The target is a lysozyme inhibitor LprI-like N-terminal domain-containing protein from Brevundimonas.

Target sequence, possibly one domain of the protein: MIALFAATALSFAQADPEIQAQMTPVYLQCMAAAGRVPERRLACMTAETERQDHRLNVVYRRMRTAASPEDRIELRDMERAWIQMRDSYCAADRARAGAGSRAAVAFADCYLAETIERRVWLEHRGN

Starting nanobody, numbered sequentially along the chain: QVQLQESGGGLVQAGGSLRLSCAASGNTFSTKTMGWYRQAPGKEREFVAAIRPDGGTVYADSVKGRFTISRDNAKNTVYLQMNSLKPEDTAVYYCASDSVGYWGQGTQVTVSS

Every structure and every effect on binding described here is predicted by computation, not measured.

What happens when the nanobody's CDR2 is mutated from valine 58 to histidine? Computed binding goes down. Neither version can be placed reliably on the target, so contacts cannot explain the result. The starting design remains the reference, the best design so far, on which each trial builds.

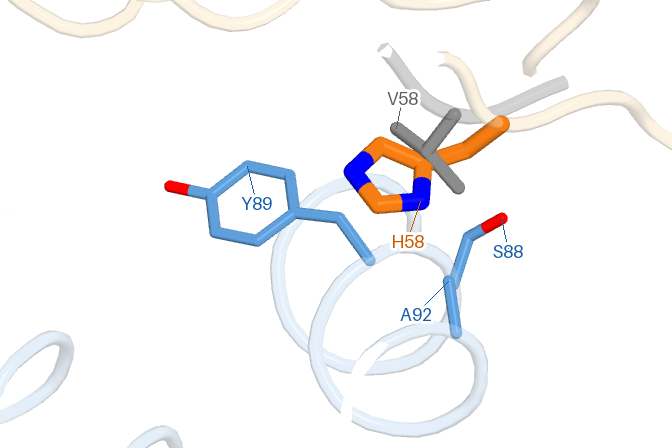
Valine 58 to histidine near target Ser88, Tyr89 and Ala92, with the old side chain gray, the new one orange and target residues blue. The close-ups each come from a single predicted structure, whose polar contacts are dashed; the text counts only contacts that most of the models share.

How does isoleucine 51 to serine, also in CDR2, compare? It ranks about the same. The small, polar serine makes no consistent contact with the target, and the reference offers no dependable pose for comparison. Ile51 stays.

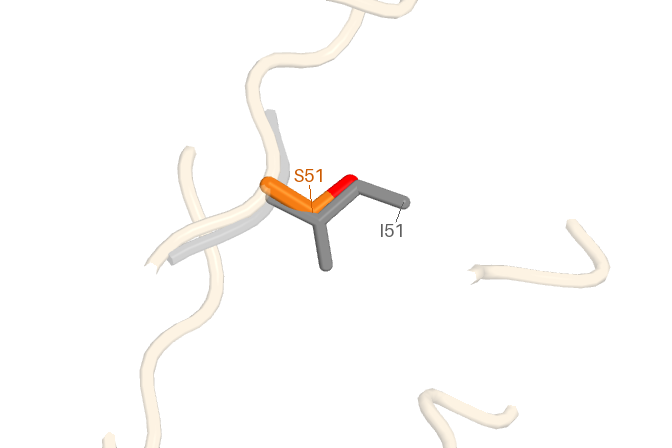
Isoleucine 51 to serine, with no target residue close enough to be drawn.

What comes of pairing threonine 33 to isoleucine in CDR1 with arginine 52 to phenylalanine in CDR2? The result is a predicted loss. Both mutations make the binder more hydrophobic, but the pose remains uncertain and neither can be singled out. Both are dropped.

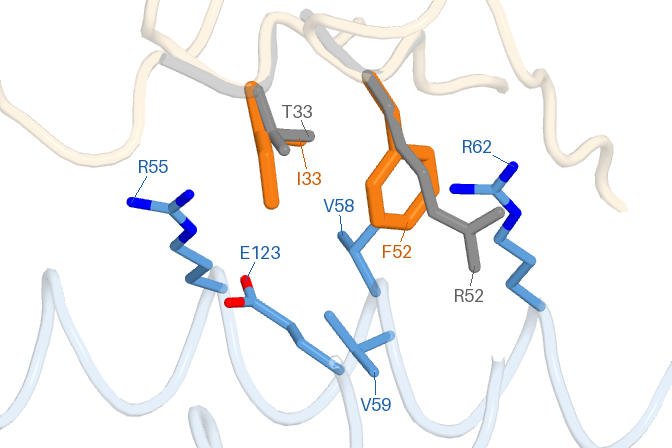
Threonine 33 to isoleucine and arginine 52 to phenylalanine near target Arg55, Val58, Val59 and Arg62, with the old binder laid onto the new pose.

How does the design respond to aspartate 98 to tryptophan in CDR3? It ranks lower. A large aromatic ring replaces a negative charge, yet there is still no trustworthy pose from which to read a cause. Asp98 is retained.

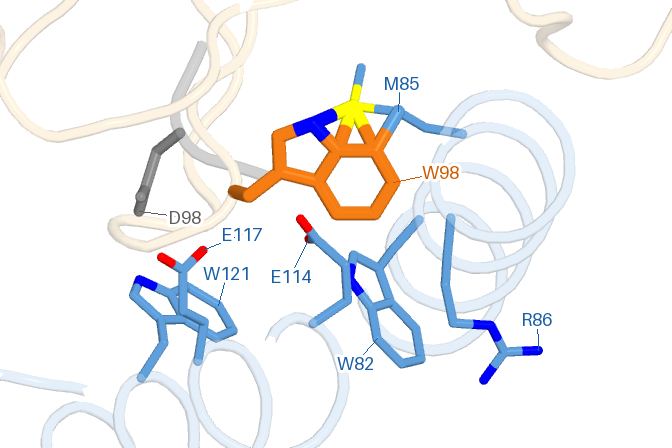
Aspartate 98 to tryptophan near target Trp82, Met85, Arg86, Glu114 and Glu117.

What follows from glycine 56 to valine in CDR2 together with serine 99 to proline in CDR3? Computed binding goes up, and a credible pose emerges. Pro99 rests against the target's Trp121, while Val56 grazes its Ala92 and Arg96. Proline stiffens a loop and suits an aromatic face, which may help, though the two mutations are not tested separately. Both enter the reference.

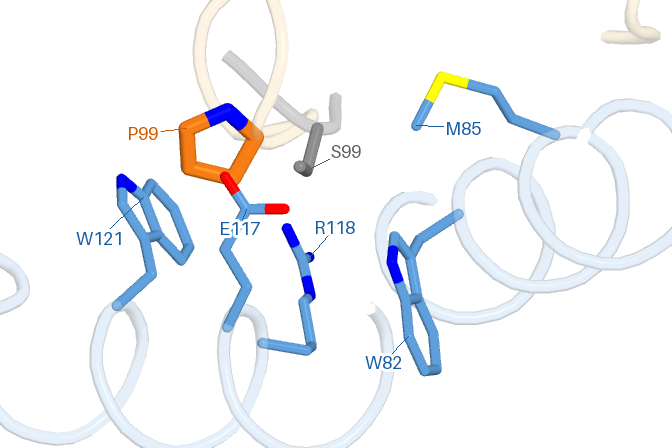
Serine 99 to proline near target Trp82, Met85, Glu117, Arg118 and Trp121.

What does glycine 101 to phenylalanine do in CDR3? It brings a predicted loss. The glycine lies in light contact with target Met78 and Trp121, and with phenylalanine the pose becomes unreliable. The loop, with its present sequence, may be unable to accommodate a ring here. The reference is unchanged.

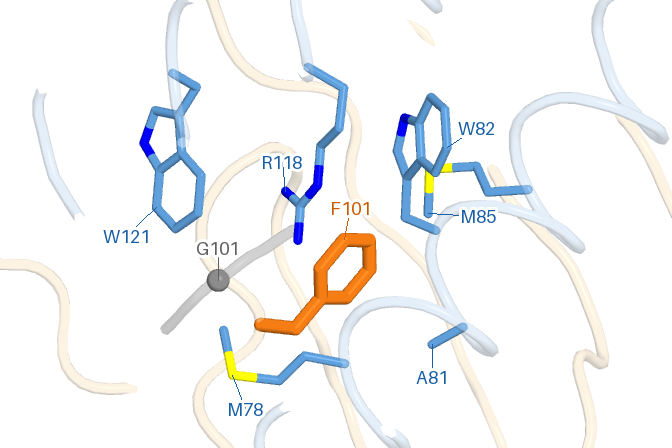
Glycine 101 to phenylalanine near target Met78, Ala81, Trp82, Met85 and Trp121.

Where does alanine 50 to methionine, in CDR2, leave the design? It ranks higher. Alanine has no lasting contact with the target, whereas methionine reaches the target's Ser88 and Tyr89. Its long, flexible, nonpolar side chain plausibly fills space that a methyl group leaves empty. Met50 is carried forward.

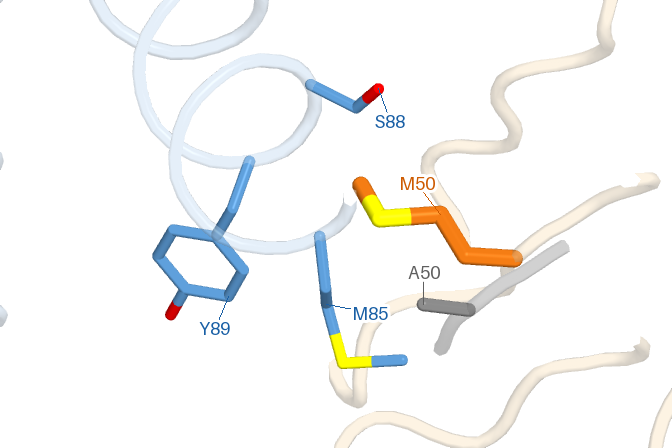
Alanine 50 to methionine near target Met85, Ser88 and Tyr89.

What about methionine 50 to threonine at the same site? Computed binding goes down. Threonine meets target Met85 in place of Ser88 and Tyr89, and the backbone of the binder's Phe47 loses a hydrogen bond to target Gln84. A short, branched side chain seems to lack the necessary reach, so Met50 stays.

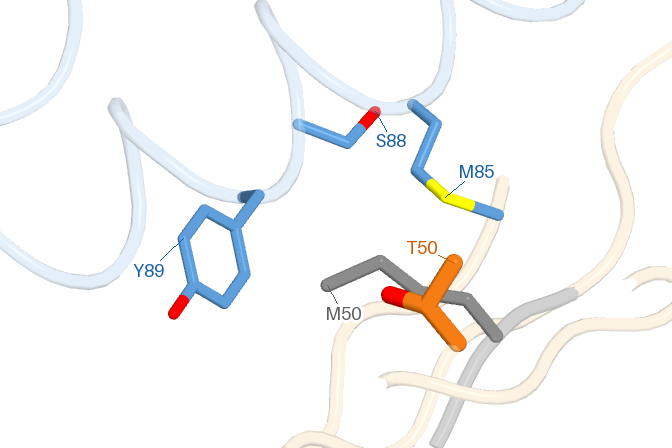
Methionine 50 to threonine near target Met85, Ser88 and Tyr89.

How do arginine 52 to lysine in CDR2 and tyrosine 102 to phenylalanine in CDR3 fare together? They produce a large predicted loss. In the reference, Arg52 lies against target Tyr89, hydrogen-bonds to its backbone and forms a salt bridge with Asp93, despite the like charge of target Arg96 nearby. The binder's Tyr102 leans on target Trp121. Although both mutations are conservative, the variant has no dependable pose. Lysine lacks arginine's flat, multiple-donor tip and phenylalanine lacks the hydroxyl, but either could be responsible. Neither is kept.

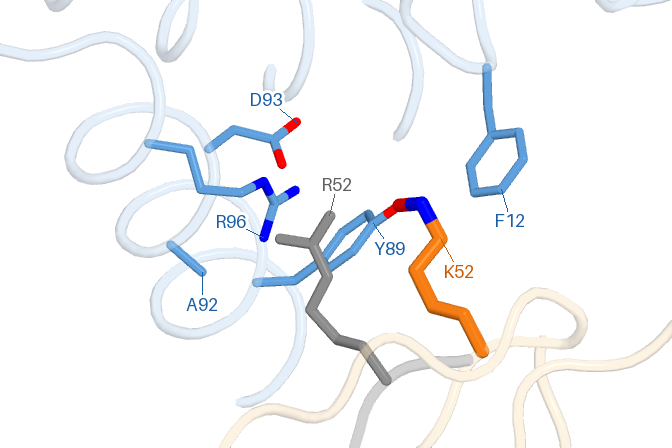
Arginine 52 to lysine near target Tyr89, Ala92, Asp93 and Arg96.

What is the effect of tyrosine 102 to leucine alone? The design ranks lower. Leucine fails to maintain the contact with target Trp121, and a new contact between the binder's Thr31 and target Phe12 does not compensate. A broad aromatic ring probably meets the tryptophan better, and Tyr102 remains.

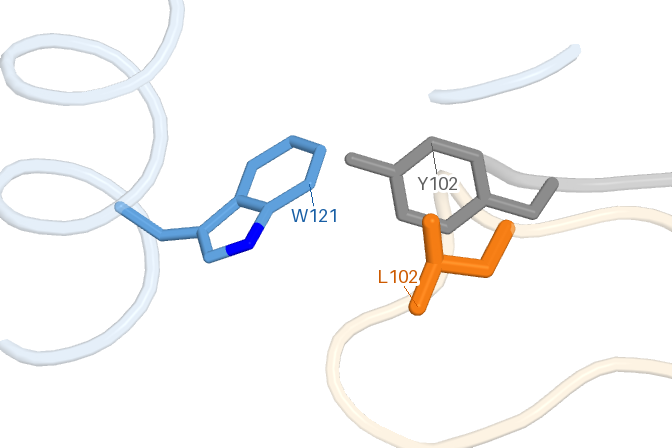
Tyrosine 102 to leucine near target Trp121.

What happens when CDR2 takes both arginine 52 to methionine and valine 56 to leucine? Computed binding goes down sharply. Met52 touches target Tyr89 and Ala92 but makes neither the hydrogen bond nor the salt bridge, while Leu56 sits more fully against Ala92 and Arg96. The binder's Met50 gains target Met85, but its Thr33 loses Tyr89 and its Val100 loses Ala81. The missing polar bonds are a likely cause, though the pair leaves that open. Both mutations are discarded.

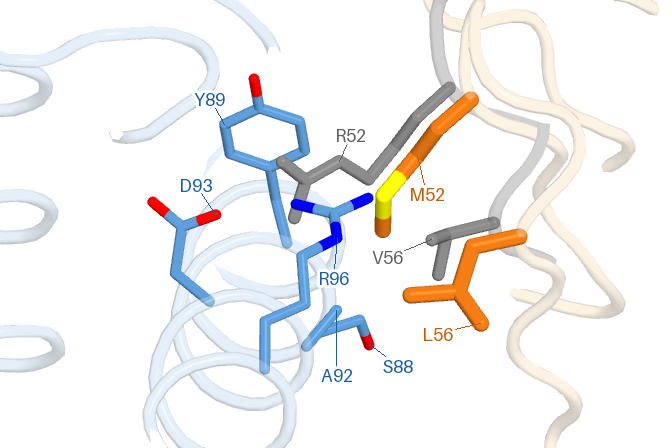
Arginine 52 to methionine and valine 56 to leucine near target Tyr89, Ala92, Asp93 and Arg96.

How does aspartate 54 to threonine in CDR2, combined with tyrosine 102 to lysine in CDR3, turn out? It ranks far lower, and the binder can no longer be placed with confidence. Threonine cannot reproduce Asp54's salt bridge with target Arg96, and lysine puts a charged chain where a ring meets target Trp121. Either change could be costly, and the reference keeps both original residues.

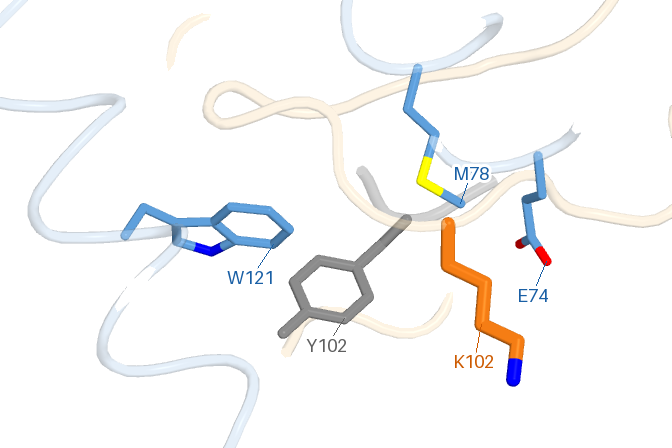
Tyrosine 102 to lysine near target Glu74, Met78 and Trp121.

What does glycine 101 to tyrosine bring to CDR3? The predicted loss is large. Glycine skims target Met78, Trp121 and Arg125, while the tyrosine variant finds no reliable pose. As with phenylalanine, a ring appears to fit poorly in this version of the loop. Gly101 is retained.

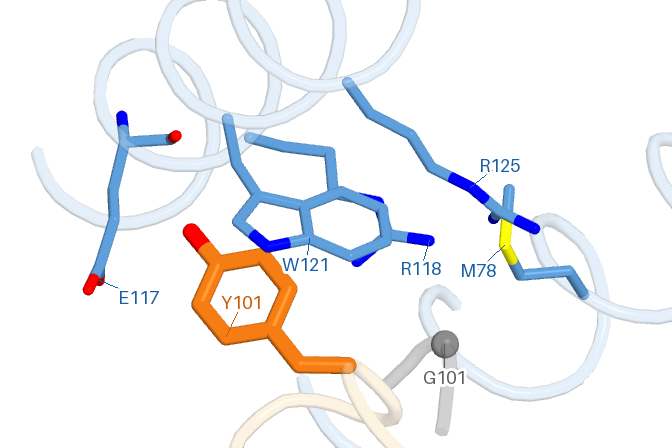
Glycine 101 to tyrosine near target Met78, Arg118, Trp121 and Arg125, with the variant laid onto the earlier design's pose.

How does methionine 50 to glycine affect CDR2? Computed binding goes down. Methionine's packing against target Ser88 and Tyr89 dwindles to a faint touch on Tyr89. The binder's Ile51 backbone and Val58 pick up Tyr89, and its Asp98 picks up Met85, but Arg52 loses its hydrogen bond to the Tyr89 backbone and Asp54 its salt bridge with Arg96. Methionine may therefore also help hold the loop in position, and it stays.

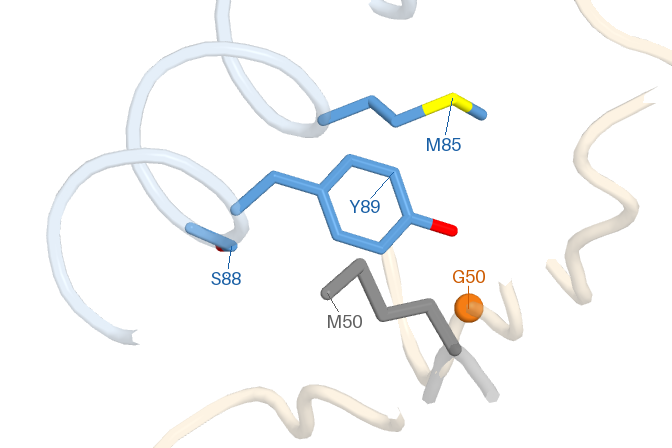
Methionine 50 to glycine near target Met85, Ser88 and Tyr89.

What results from threonine 33 to alanine in CDR1? There is a predicted gain. Threonine contacts target Met85 and Tyr89; alanine keeps only Tyr89, and the binder's Met50 now reaches Met85. Trimming one side chain seems to give its neighbor room to fit better. Ala33 joins the reference.

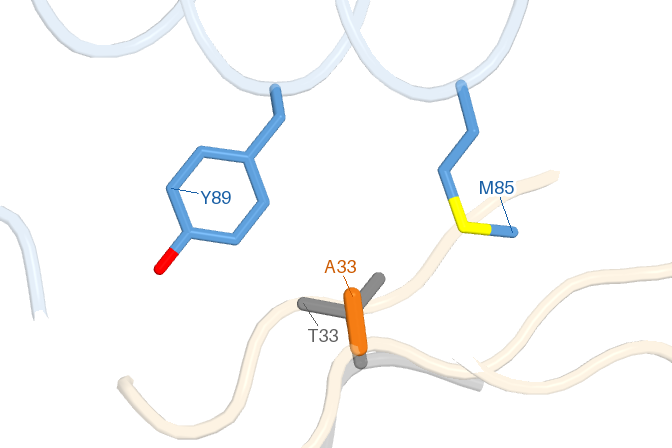
Threonine 33 to alanine near target Met85 and Tyr89.

How does CDR3 respond to valine 100 to proline together with glycine 101 to phenylalanine? The design ranks higher, and both mutations are carried forward. Val100 had lain against target Ala81, Trp82 and Met85, with a backbone hydrogen bond to Arg118. Now Phe101, replacing a glycine with only glancing contacts, covers those three residues and Met78, while Pro100 moves onto Trp121. The binder's Pro99 trades Trp121 for target Phe12 and Glu117, its Tyr102 loses Trp121, and its Pro53 gains Tyr89.

Phenylalanine alone ranked lower on an earlier reference. Proline may reshape the loop so that the ring can reach the hydrophobic patch, although positions 33 and 50 have also changed since then.

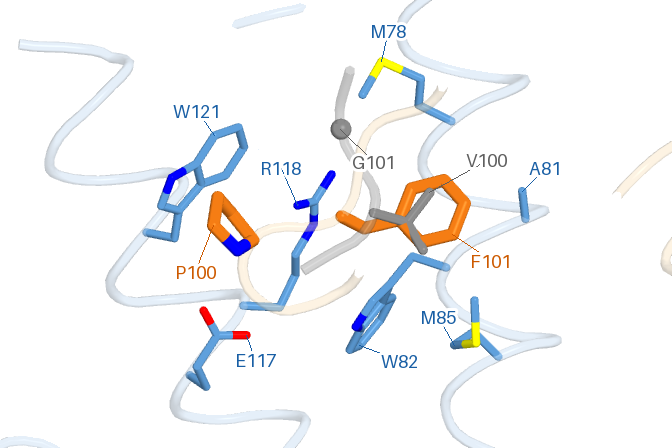
Valine 100 to proline and glycine 101 to phenylalanine near target Met78, Ala81, Trp82, Met85 and Trp121, with the old binder laid onto the new pose.

What does aspartate 98 to methionine do in CDR3? Computed binding goes up. Aspartate touches target Met85 but holds a negative charge close to Glu114 and Glu117. Methionine removes that charge and nestles among the target's Trp82, Met85, Arg86 and Tyr89, so less repulsion and better packing probably both contribute. Tryptophan also removed the charge, yet ranked lower in the starting design, which suggests that shape or loop context matters too. Met98 is adopted.

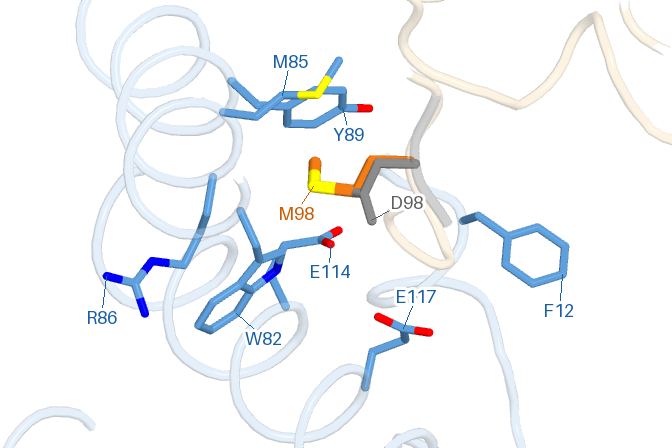
Aspartate 98 to methionine near target Trp82, Met85, Arg86, Tyr89, Glu114 and Glu117.

How does arginine 52 to methionine fare on its own in CDR2? It ranks far lower. Methionine touches target Ser88, Tyr89 and Ala92 but gives up the hydrogen bond to the Tyr89 backbone and the salt bridge with Asp93. The binder's Met50, Val58 and Pro99 lose Tyr89, Ser88 and Glu117, respectively. In its framework, Tyr37 gains a hydrogen bond to target Gln84 and Glu44 a salt bridge with Arg76, without making up the difference. This isolated mutation points to arginine's polar bonds as an anchor, and Arg52 stays.

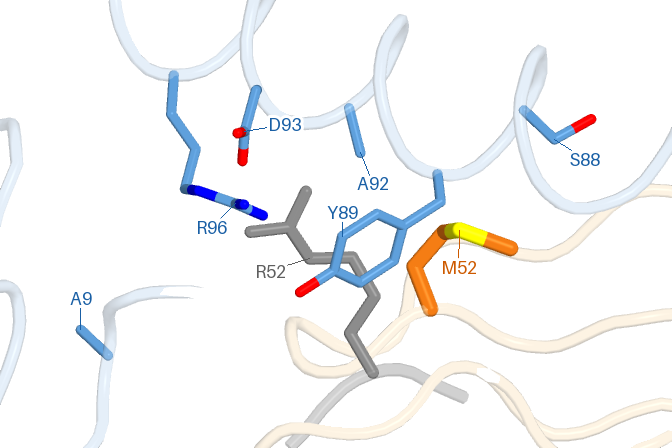
Arginine 52 to methionine near target Ser88, Tyr89, Ala92, Asp93 and Arg96.

What comes of alanine 33 to tyrosine in CDR1 with proline 99 to serine in CDR3? The pair gives a large predicted loss. Tyr33 still meets target Tyr89, but the binder's Pro53 and Met98 no longer do. Ser99 hydrogen-bonds to target Glu117, replacing proline's packing against Phe12 and Glu117. Crowding around Tyr89 and a looser CDR3 are both plausible causes that this trial cannot separate. Neither mutation is kept.

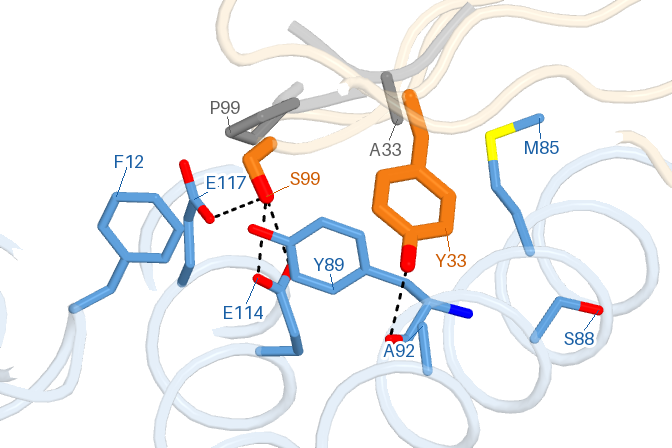
Alanine 33 to tyrosine and proline 99 to serine near target Phe12, Met85, Tyr89 and Glu117.

The best design overall is the reference that acquired Met98. It ranks far higher than the start, has a confidently predicted interface, and carries the new residues Ala33, Met50, Val56, Met98, Pro99, Pro100 and Phe101.

Its sequence is: QVQLQESGGGLVQAGGSLRLSCAASGNTFSTKAMGWYRQAPGKEREFVAMIRPDGVTVYADSVKGRFTISRDNAKNTVYLQMNSLKPEDTAVYYCASMPPFYWGQGTQVTVSS

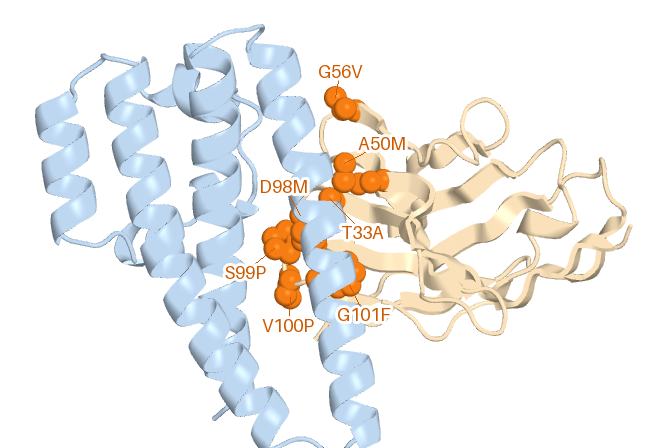
The whole final complex, with the target pale blue, the binder pale orange and side chains that differ from the start shown as orange spheres.

The predictions favor a binder that covers the target's helical surface around Ala81, Trp82, Met85 and Tyr89 with well-fitted nonpolar side chains. That means long, flexible methionines at binder positions 50 and 98, a small residue at 33, and phenylalanine at 101 when accompanied by proline at 100. Pro99 meets target Phe12 and Glu117, while Pro100 and the aromatic Tyr102 both rest on Trp121 in the final model.

Beside this patch, the predictions favor arginine at binder position 52, bonding to target Asp93 and the Tyr89 backbone. Asp54 pairs with target Arg96, though it is never mutated alone. The framework adds contacts that no trial tests directly: Tyr37 hydrogen-bonds to the target's Ala81 backbone, Glu44 pairs with Arg80, and Trp103 hydrogen-bonds to Glu74 while lying against Asp77, Met78 and Ala81.

The changes to avoid, on these predictions, are replacing Arg52 or Tyr102, shortening Met50, placing a negative charge at binder position 98 near target Glu114 and Glu117, and putting a ring at 101 without the neighboring proline. Bulk at position 33 is also suspect, although it appears only in paired mutations.